# Tuning a minibinder against a Parabacteroides winged helix protein

The target is a winged helix-turn-helix domain-containing protein from Parabacteroides.

Target sequence: MIQTEEKLEILKQLEKQSNDPDIHIFSPHLLFEKSTKTLKYNGETIKLTRQQQQLLVAFCNAPENTCSINDLCNLVWKGCTVEENTIQQAISRLNITLKPLGLYIQYEFKDSYKLMFIEN

Starting binder: SSVLEEEEADDDDDDEELQYAATKIILLLRRLRRAGGDAEEVERIIRALSRSLDYYVMIKARKEARRRARA

Predicted starting complex, target first:
């Protein structure tokens, strides 16, 4: 009845939002807005350093959320060659912030890393 | 806390609940697009959508009622 039309309008509005490539939704509680580099958990902004923001943008833009070491050098260290342990340490520090939220970045074979999400 | 702080806390709680329900609906819509011809999965998704939409409408109505009471 009247509620049906309101529900349809809500669905249309949310469908537009769901097609927005800028918003990466991990769960009802956790999303990342790529243009502002903002990670939100239950509406609260999680404090990130600039490097941590760049890392999340790189992983959220990557196919299957997987980045090679070369990808990370190009995207986060702006093409400068950095040692692998530098990348490992940056990821380890970011994981301290991410793991309580259910996110973490894991080393994969073929010298790459993958952003993982475990619901609950 | 003061009355103003309580009113802001109510608005924040409603906004958090709306964001939660909206995000859940978005994830269900994405699952529905991927479901293909799996009738059992489609039926499960539609039931979950219906529940989440009912919840969203209820919170939105509660937020509007609180807003009008303050005006």
């Amino acid at each position: 009845m009247i509620q049906t039309e309101e529900k349809l309008e809500i669905l249309k509005q949310l469908e537009k939002q769901s097609n927005d490539p800028d918003i990466h939704i991990f769960s009802p509680h956790l999303l990342f807005e790529k243009s502002t580099k903002t990670l939100k958990y239950n509406g609260e902004t999680i404090k990130l350093t600039r490097q941590q923001q760049q890392l999340l943008v790189a992983f959220c833009n990557a196919p299957e959320n997987t980045c090679s070491i070369n990808d990370l050098c190009n995207l986060v260290w702006k093409g400068c060659t950095v040692e692998e342990n530098t990348i490992q340490q940056a990821i380890s520090r970011l994981n301290i912030t991410l793991k309580p939220l259910g996110l973490y970045i894991q080393y994969e074979f073929k010298d790459s890393y993958k952003l993982m999400f475990i619901e609950n | 806390s003061s009355v103003l702080e309580e009113e802001e806390a109510d608005d924040d709680d409603d906004d958090e609940e709306l964001q939660y329900a909206a995000t859940k609906i978005i994830l269900l819509l994405r699952r529905l697009r991927r479901a293909g011809g799996d009738a059992e999965e489609v039926e499960r998704i539609i039931r979950a959508l219906s529940r989440s939409l009912d919840y969203y409408v209820m919170i939105k109505a509660r937020k509007e009622a609180r807003r009008r009471a303050r005006a």

Every structure here, and every gain, loss or tie, comes from computation rather than measurement.

## Round 1

Q: What happens when the binder takes Leu29Lys, Arg33Asn and Leu53Phe together?

A: The trio is predicted to impair binding. In the parent, here the starting design, Leu29 on the first helix rests against target Leu11 and Glu15, while Arg33 hydrogen-bonds to target Ser18. Leu53, on the second helix, meets target Lys7, Ile10 and Leu11. The variant cannot be placed reliably, and no single change can be blamed.

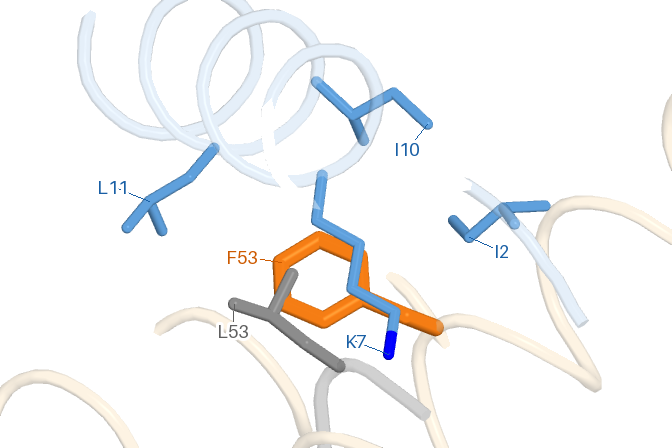
Leu53Phe near target Lys7, Ile10 and Leu11, with the old side chain gray, the new one orange and target residues blue. In every panel, a dashed line is a polar contact in that particular model; the text counts only contacts that most of the models share.

## Round 2

Q: How does Arg30Asn fare alone?

A: It scores below the parent. Arg30 donates a hydrogen bond to the backbone of target Ser18. The variant's position is uncertain, but asparagine may simply be too short to reach.

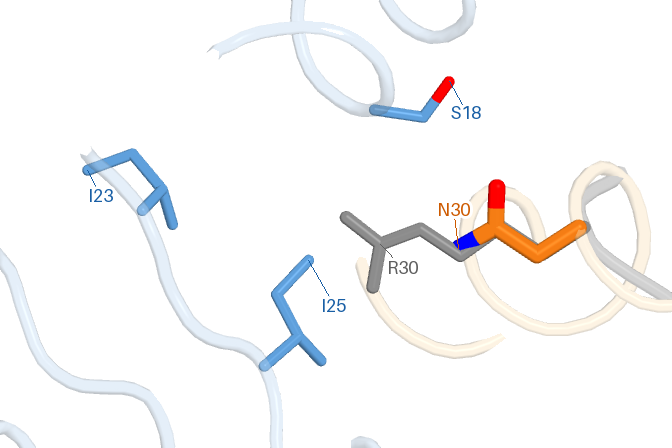
Arg30Asn beside target Ser18, Ile23 and Ile25.

## Round 3

Q: What about Arg68Ala, near the end of the second helix?

A: Predicted binding is essentially unchanged. Neither side chain makes lasting contact with the target, which probably explains the indifference.

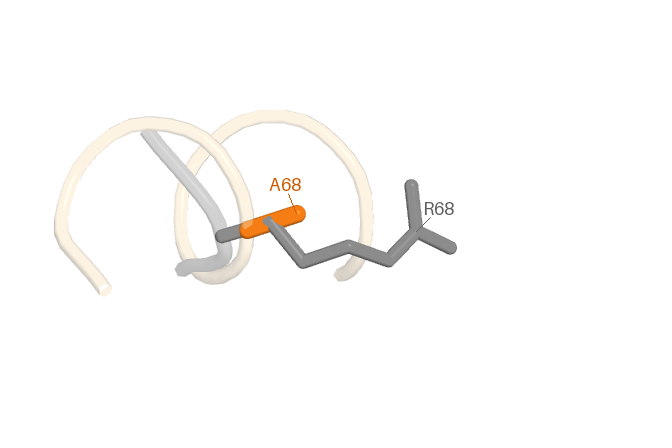
Arg68Ala, with no target residue close enough to draw.

## Round 4

Q: What do Thr23Ser and Leu27Phe do as a pair?

A: They score level with the parent. Binder Thr23 packs against target Ile25 and Pro28, which the smaller serine only grazes. Phe27 keeps leucine's contacts with target Ile25, Ser27 and Pro28 and adds Phe26, while binder Arg30 gains a bond to the backbone of target Asp20. Gains and losses may cancel, and the parent stays.

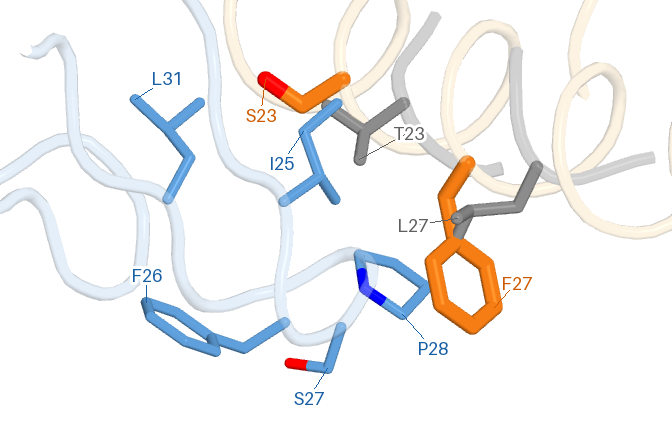
Thr23Ser and Leu27Phe along target Ile25, Phe26, Ser27, Pro28 and Leu31.

## Round 5

Q: And Leu29Arg with Arg33Tyr?

A: This pair is expected to reduce affinity. No dependable arrangement emerges. Putting a charge beside the target's oily Leu11 could be costly, as could replacing the arginine that bonds to target Ser18.

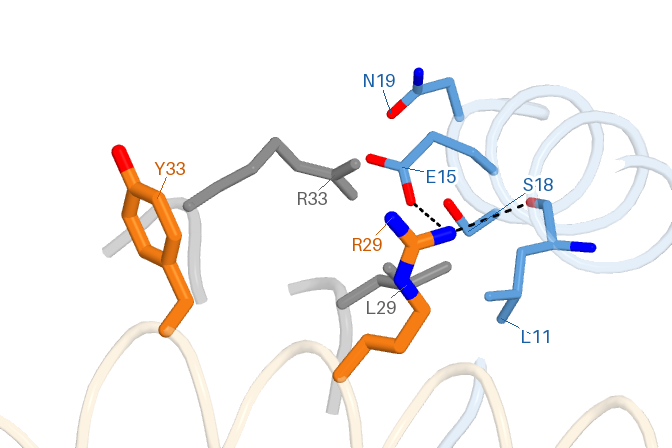
Leu29Arg and Arg33Tyr facing target Leu11, Glu15, Ser18 and Asn19.

## Round 6

Q: What comes of combining Thr23Ile and Leu53Ala?

A: The combination scores below the parent. One change adds hydrophobic bulk where threonine meets target Ile25 and Pro28; the other removes it beside target Lys7, Ile10 and Leu11. With the variant's placement unclear, contacts cannot explain the drop.

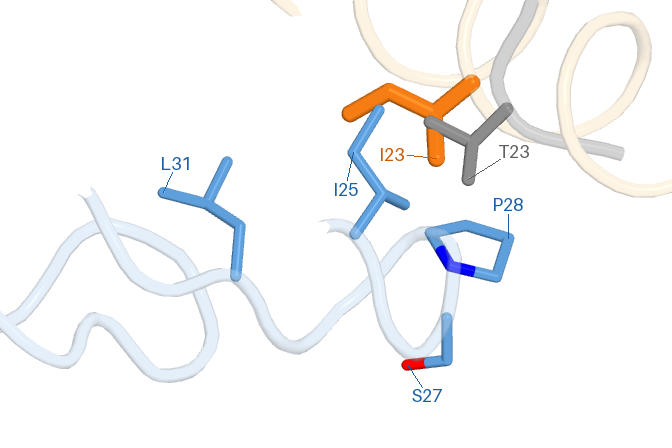
Thr23Ile near target Ile25, Ser27, Pro28 and Leu31.

## Round 7

Q: Does Gln19Leu make a difference?

A: Expected affinity holds about steady. Binder Gln19 just brushes target Pro28 and Leu31. Leucine settles against that Leu31, a chemically natural match, but not enough to displace the parent.

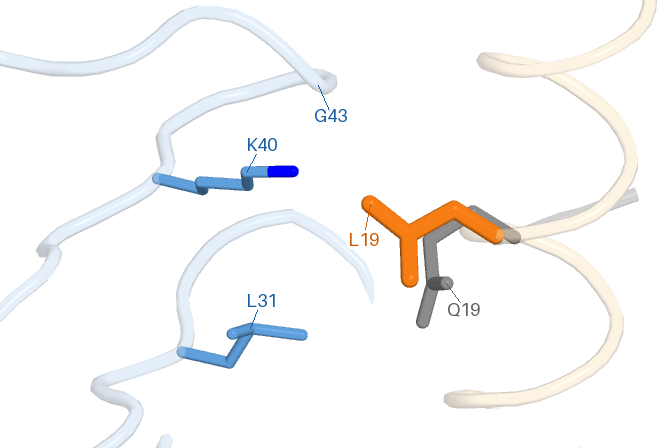
Gln19Leu beside target Leu31, Lys40 and Gly43.

## Round 8

Q: How do Arg30Leu, Arg33Asp and Leu53Gly work together?

A: They are predicted to impair binding. Both arginines that bond to target Ser18 are gone, and glycine, a poor helix former, offers no side chain to target Ile10 or Leu11. Any of these could matter, and the modelled complex is too uncertain to say.

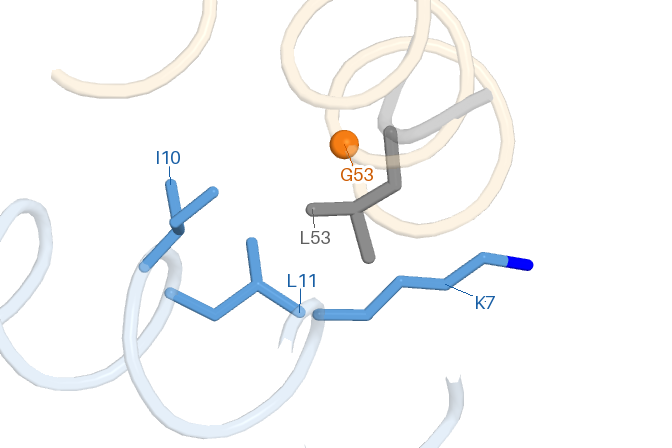
Leu53Gly opposite target Lys7, Ile10 and Leu11.

## Round 9

Q: What is the effect of Tyr20Leu?

A: The two versions score about alike, so tyrosine stays. Leucine leans on the same target loop residues, Pro28 and His29, suggesting that this contact needs neither a ring nor a hydroxyl.

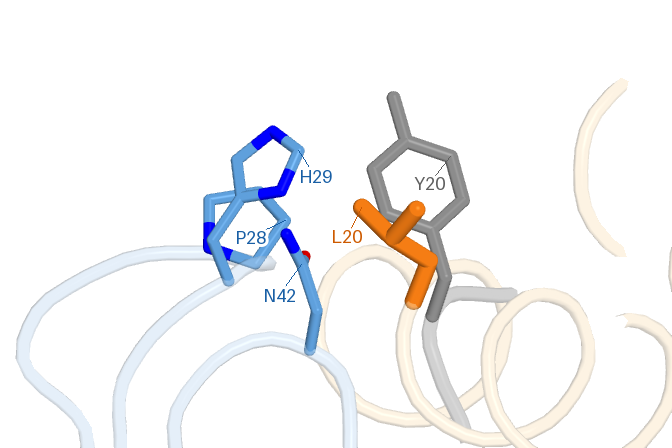
Tyr20Leu by target Pro28, His29 and Asn42.

## Round 10

Q: Where does Leu29Phe land?

A: It is predicted to improve binding, and becomes the parent. Phenylalanine retains leucine's contacts with target Leu11 and Glu15 and also reaches Leu14, so the larger ring probably covers this helix's hydrophobic face more fully. Elsewhere, binder Arg30 gains a bond to the backbone of target Ile23, and binder Glu16 no longer sits close to the like-charged target Glu44.

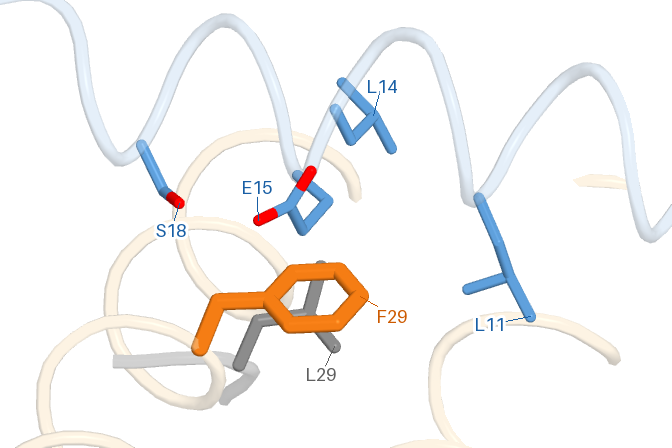
Leu29Phe against target Leu11, Leu14, Glu15 and Ser18.

## Round 11

Q: How does Arg33Lys compare?

A: Predicted affinity hardly moves, and arginine is retained. In this parent, Arg33 forms a salt bridge with target Glu15 and hydrogen-bonds to target Ser18 and Asn19. Lysine keeps only the Asn19 bond. The contacts don't explain the tie, though a long, positive side chain may be enough.

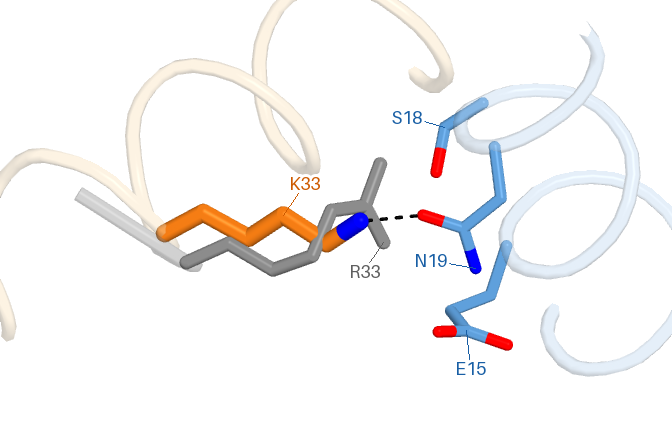
Arg33Lys near target Glu15, Ser18 and Asn19.

## Round 12

Q: What follows from Gln19Asn, Phe29Tyr and Arg30Leu?

A: The variant scores far below the parent, with no trustworthy fit to the target. Gln19, now bonded to the backbone of target Gly43, is shortened, and the ring beside target Leu11 and Leu14 gains a polar hydroxyl. Leucine also cannot make Arg30's bonds to the target backbone at Ser18 and Ile23. That loss would echo round 2, but is not isolated here.

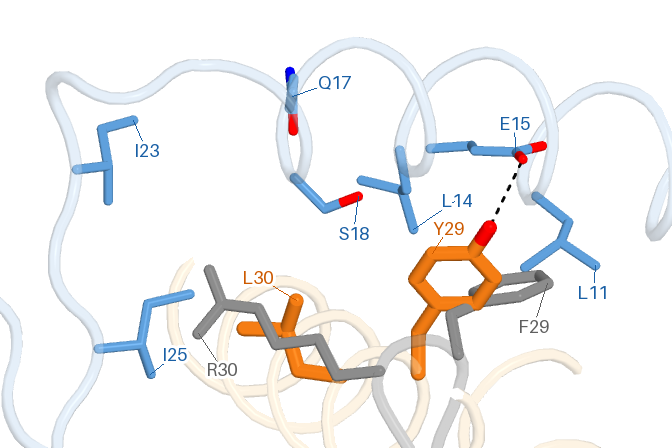
Phe29Tyr and Arg30Leu among target Leu11, Leu14, Glu15, Ser18 and Ile23.

## Round 13

Q: What about Asp12Phe, Tyr20Phe and Arg33Gln?

A: Together they are expected to reduce affinity sharply, and leave the binder's position in doubt. Binder Asp12 has no steady target partner, and position 20 has already tolerated leucine. Suspicion therefore falls on glutamine, which cannot form Arg33's salt bridge with target Glu15, although the other changes may contribute.

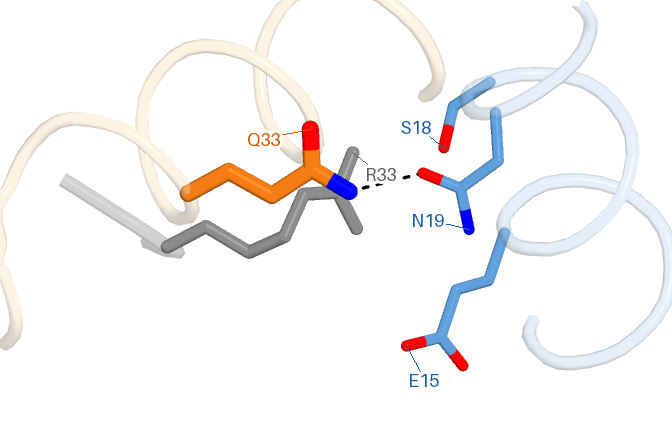
Arg33Gln beside target Glu15, Ser18 and Asn19.

## Round 14

Q: How does the binder take Asp12Asn with Ala22Leu?

A: This pairing is predicted to impair binding. Asp12Asn removes a charge that has no stable partner on the target, while binder Ala22 sits against target Leu14. Leucine may crowd that spot, though there is no reliable complex to confirm it.

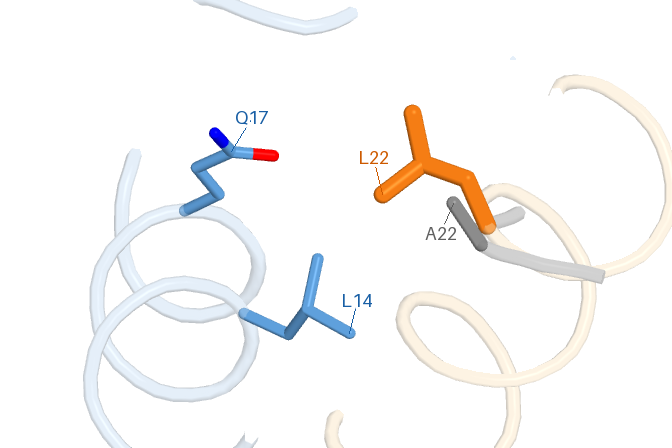
Ala22Leu next to target Leu14 and Gln17.

## Round 15

Q: What do Gln19Ile and Arg30His bring?

A: They score below the parent, with an unresolved placement. Isoleucine's side chain cannot hydrogen-bond to target Gly43. Histidine, shorter than arginine and mostly uncharged, seems ill-suited to bridging the target backbone at Ser18 and Ile23. Either could be responsible.

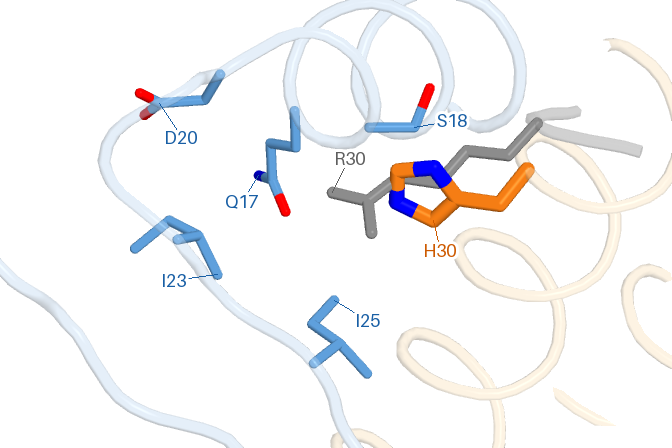
Arg30His near target Gln17, Ser18, Asp20 and Ile23.

## Round 16

Q: And Asp12Arg with Glu16Ser?

A: The pair is expected to enhance affinity, and both changes carry forward. Where Asp12 made no steady contact, Arg12 forms a salt bridge with target Glu44. Ser16 touches target Asn42, as glutamate did. Making this acidic stretch of the binder less negative plausibly suits the target's Glu44 loop, but the credit cannot be divided.

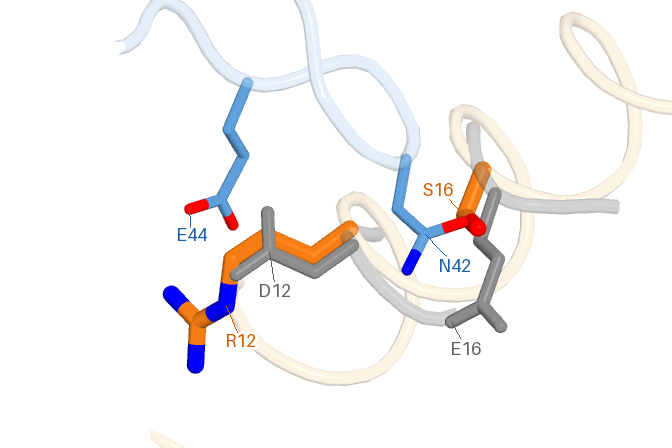
Asp12Arg and Glu16Ser by target Asn42 and Glu44.

## Round 17

Q: What does Gln19Ser do?

A: It scores above the parent and takes its place. Gln19 had been bonding to the target backbone at His29 and Gly43 and packing against target Leu31, Asn42 and Gly43. Serine keeps just the Gly43 bond, and binder Ser16 loses touch with target Asn42. The contacts don't account for the gain; perhaps a short side chain makes that bond with less loss of flexibility.

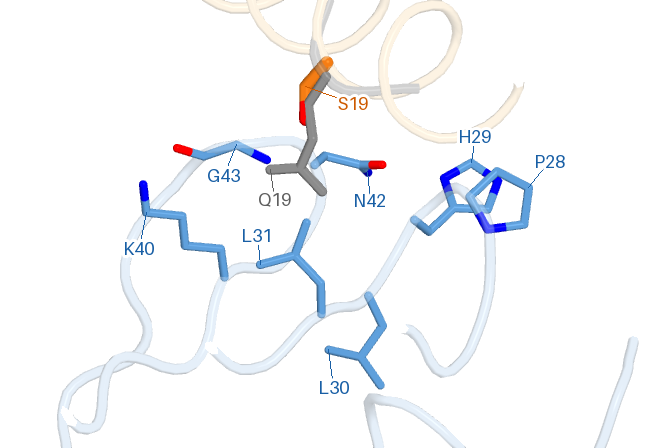
Gln19Ser amid target His29, Leu31, Asn42 and Gly43.

## Round 18

Q: How do Asp15Asn, Thr23Ile and Leu53Ala fare together?

A: The set is predicted to improve binding, and is kept. Asn15 skims target Asn42, where aspartate had no steady contact. Binder Ile23 holds threonine's contacts with target Ile25 and Pro28 and adds Leu31, a good hydrophobic match. Ala53 gives up target Ile10 but stays against Lys7 and Leu11.

Nearby, binder Leu49 meets target Leu11 and binder Ser50 bonds to target Lys7, hinting that the second helix settles differently. Binder Lys24 also takes over from Leu27 against target Pro28. Thr23Ile and Leu53Ala scored below the parent in round 6, so their effect apparently depends on Asp15Asn, the changes adopted since, or both.

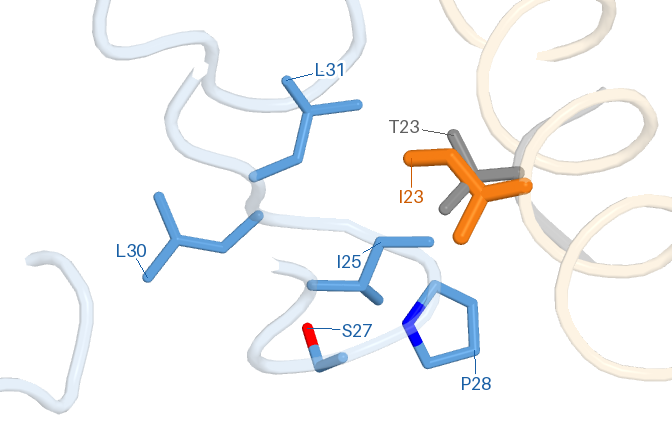
Thr23Ile against target Ile25, Pro28 and Leu31.

## The best design

The round 18 design scores far above the start, with a confidently predicted interface. It carries Asp12Arg, Asp15Asn, Glu16Ser, Gln19Ser, Thr23Ile, Leu29Phe and Leu53Ala.

Final binder: SSVLEEEEADDRDDNSELSYAAIKIILLFRRLRRAGGDAEEVERIIRALSRSADYYVMIKARKEARRRARA

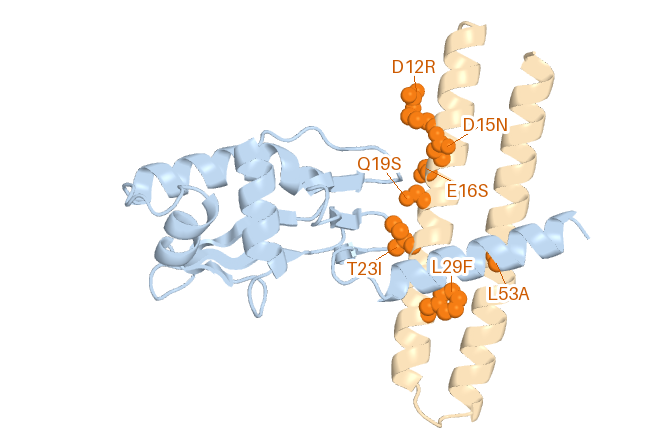
The final complex, with the target pale blue, the binder pale orange and changed side chains as orange spheres.

## What this target wants

The predictions favor a hydrophobic face on the binder's first helix. Phe29, Ala22, Ile25 and Ile26 cover the target helix around Leu14, while binder Ile23 and Leu27 meet the target strand at Ile25. Tyrosine or leucine at position 20 serves against target Pro28 and His29.

Beside that face, the models prefer arginine at 30 to bond to the target backbone, and arginine or lysine at 33 near target Asn19. At the other end, they favor serine at 19 for target Gly43, and less negative charge near target Glu44. On the second helix, Leu49, Ala53, Tyr56 and Val57 supply packing, while Ser50 and Asp54 offer polar partners to target Lys7.

The predictions argue most directly against replacing Arg30, since every variant that did so scored lower. Charged or polar residues at 29, loss of the positive charge at 33 and extra bulk at 22 also look unfavorable, though these appeared only alongside other changes.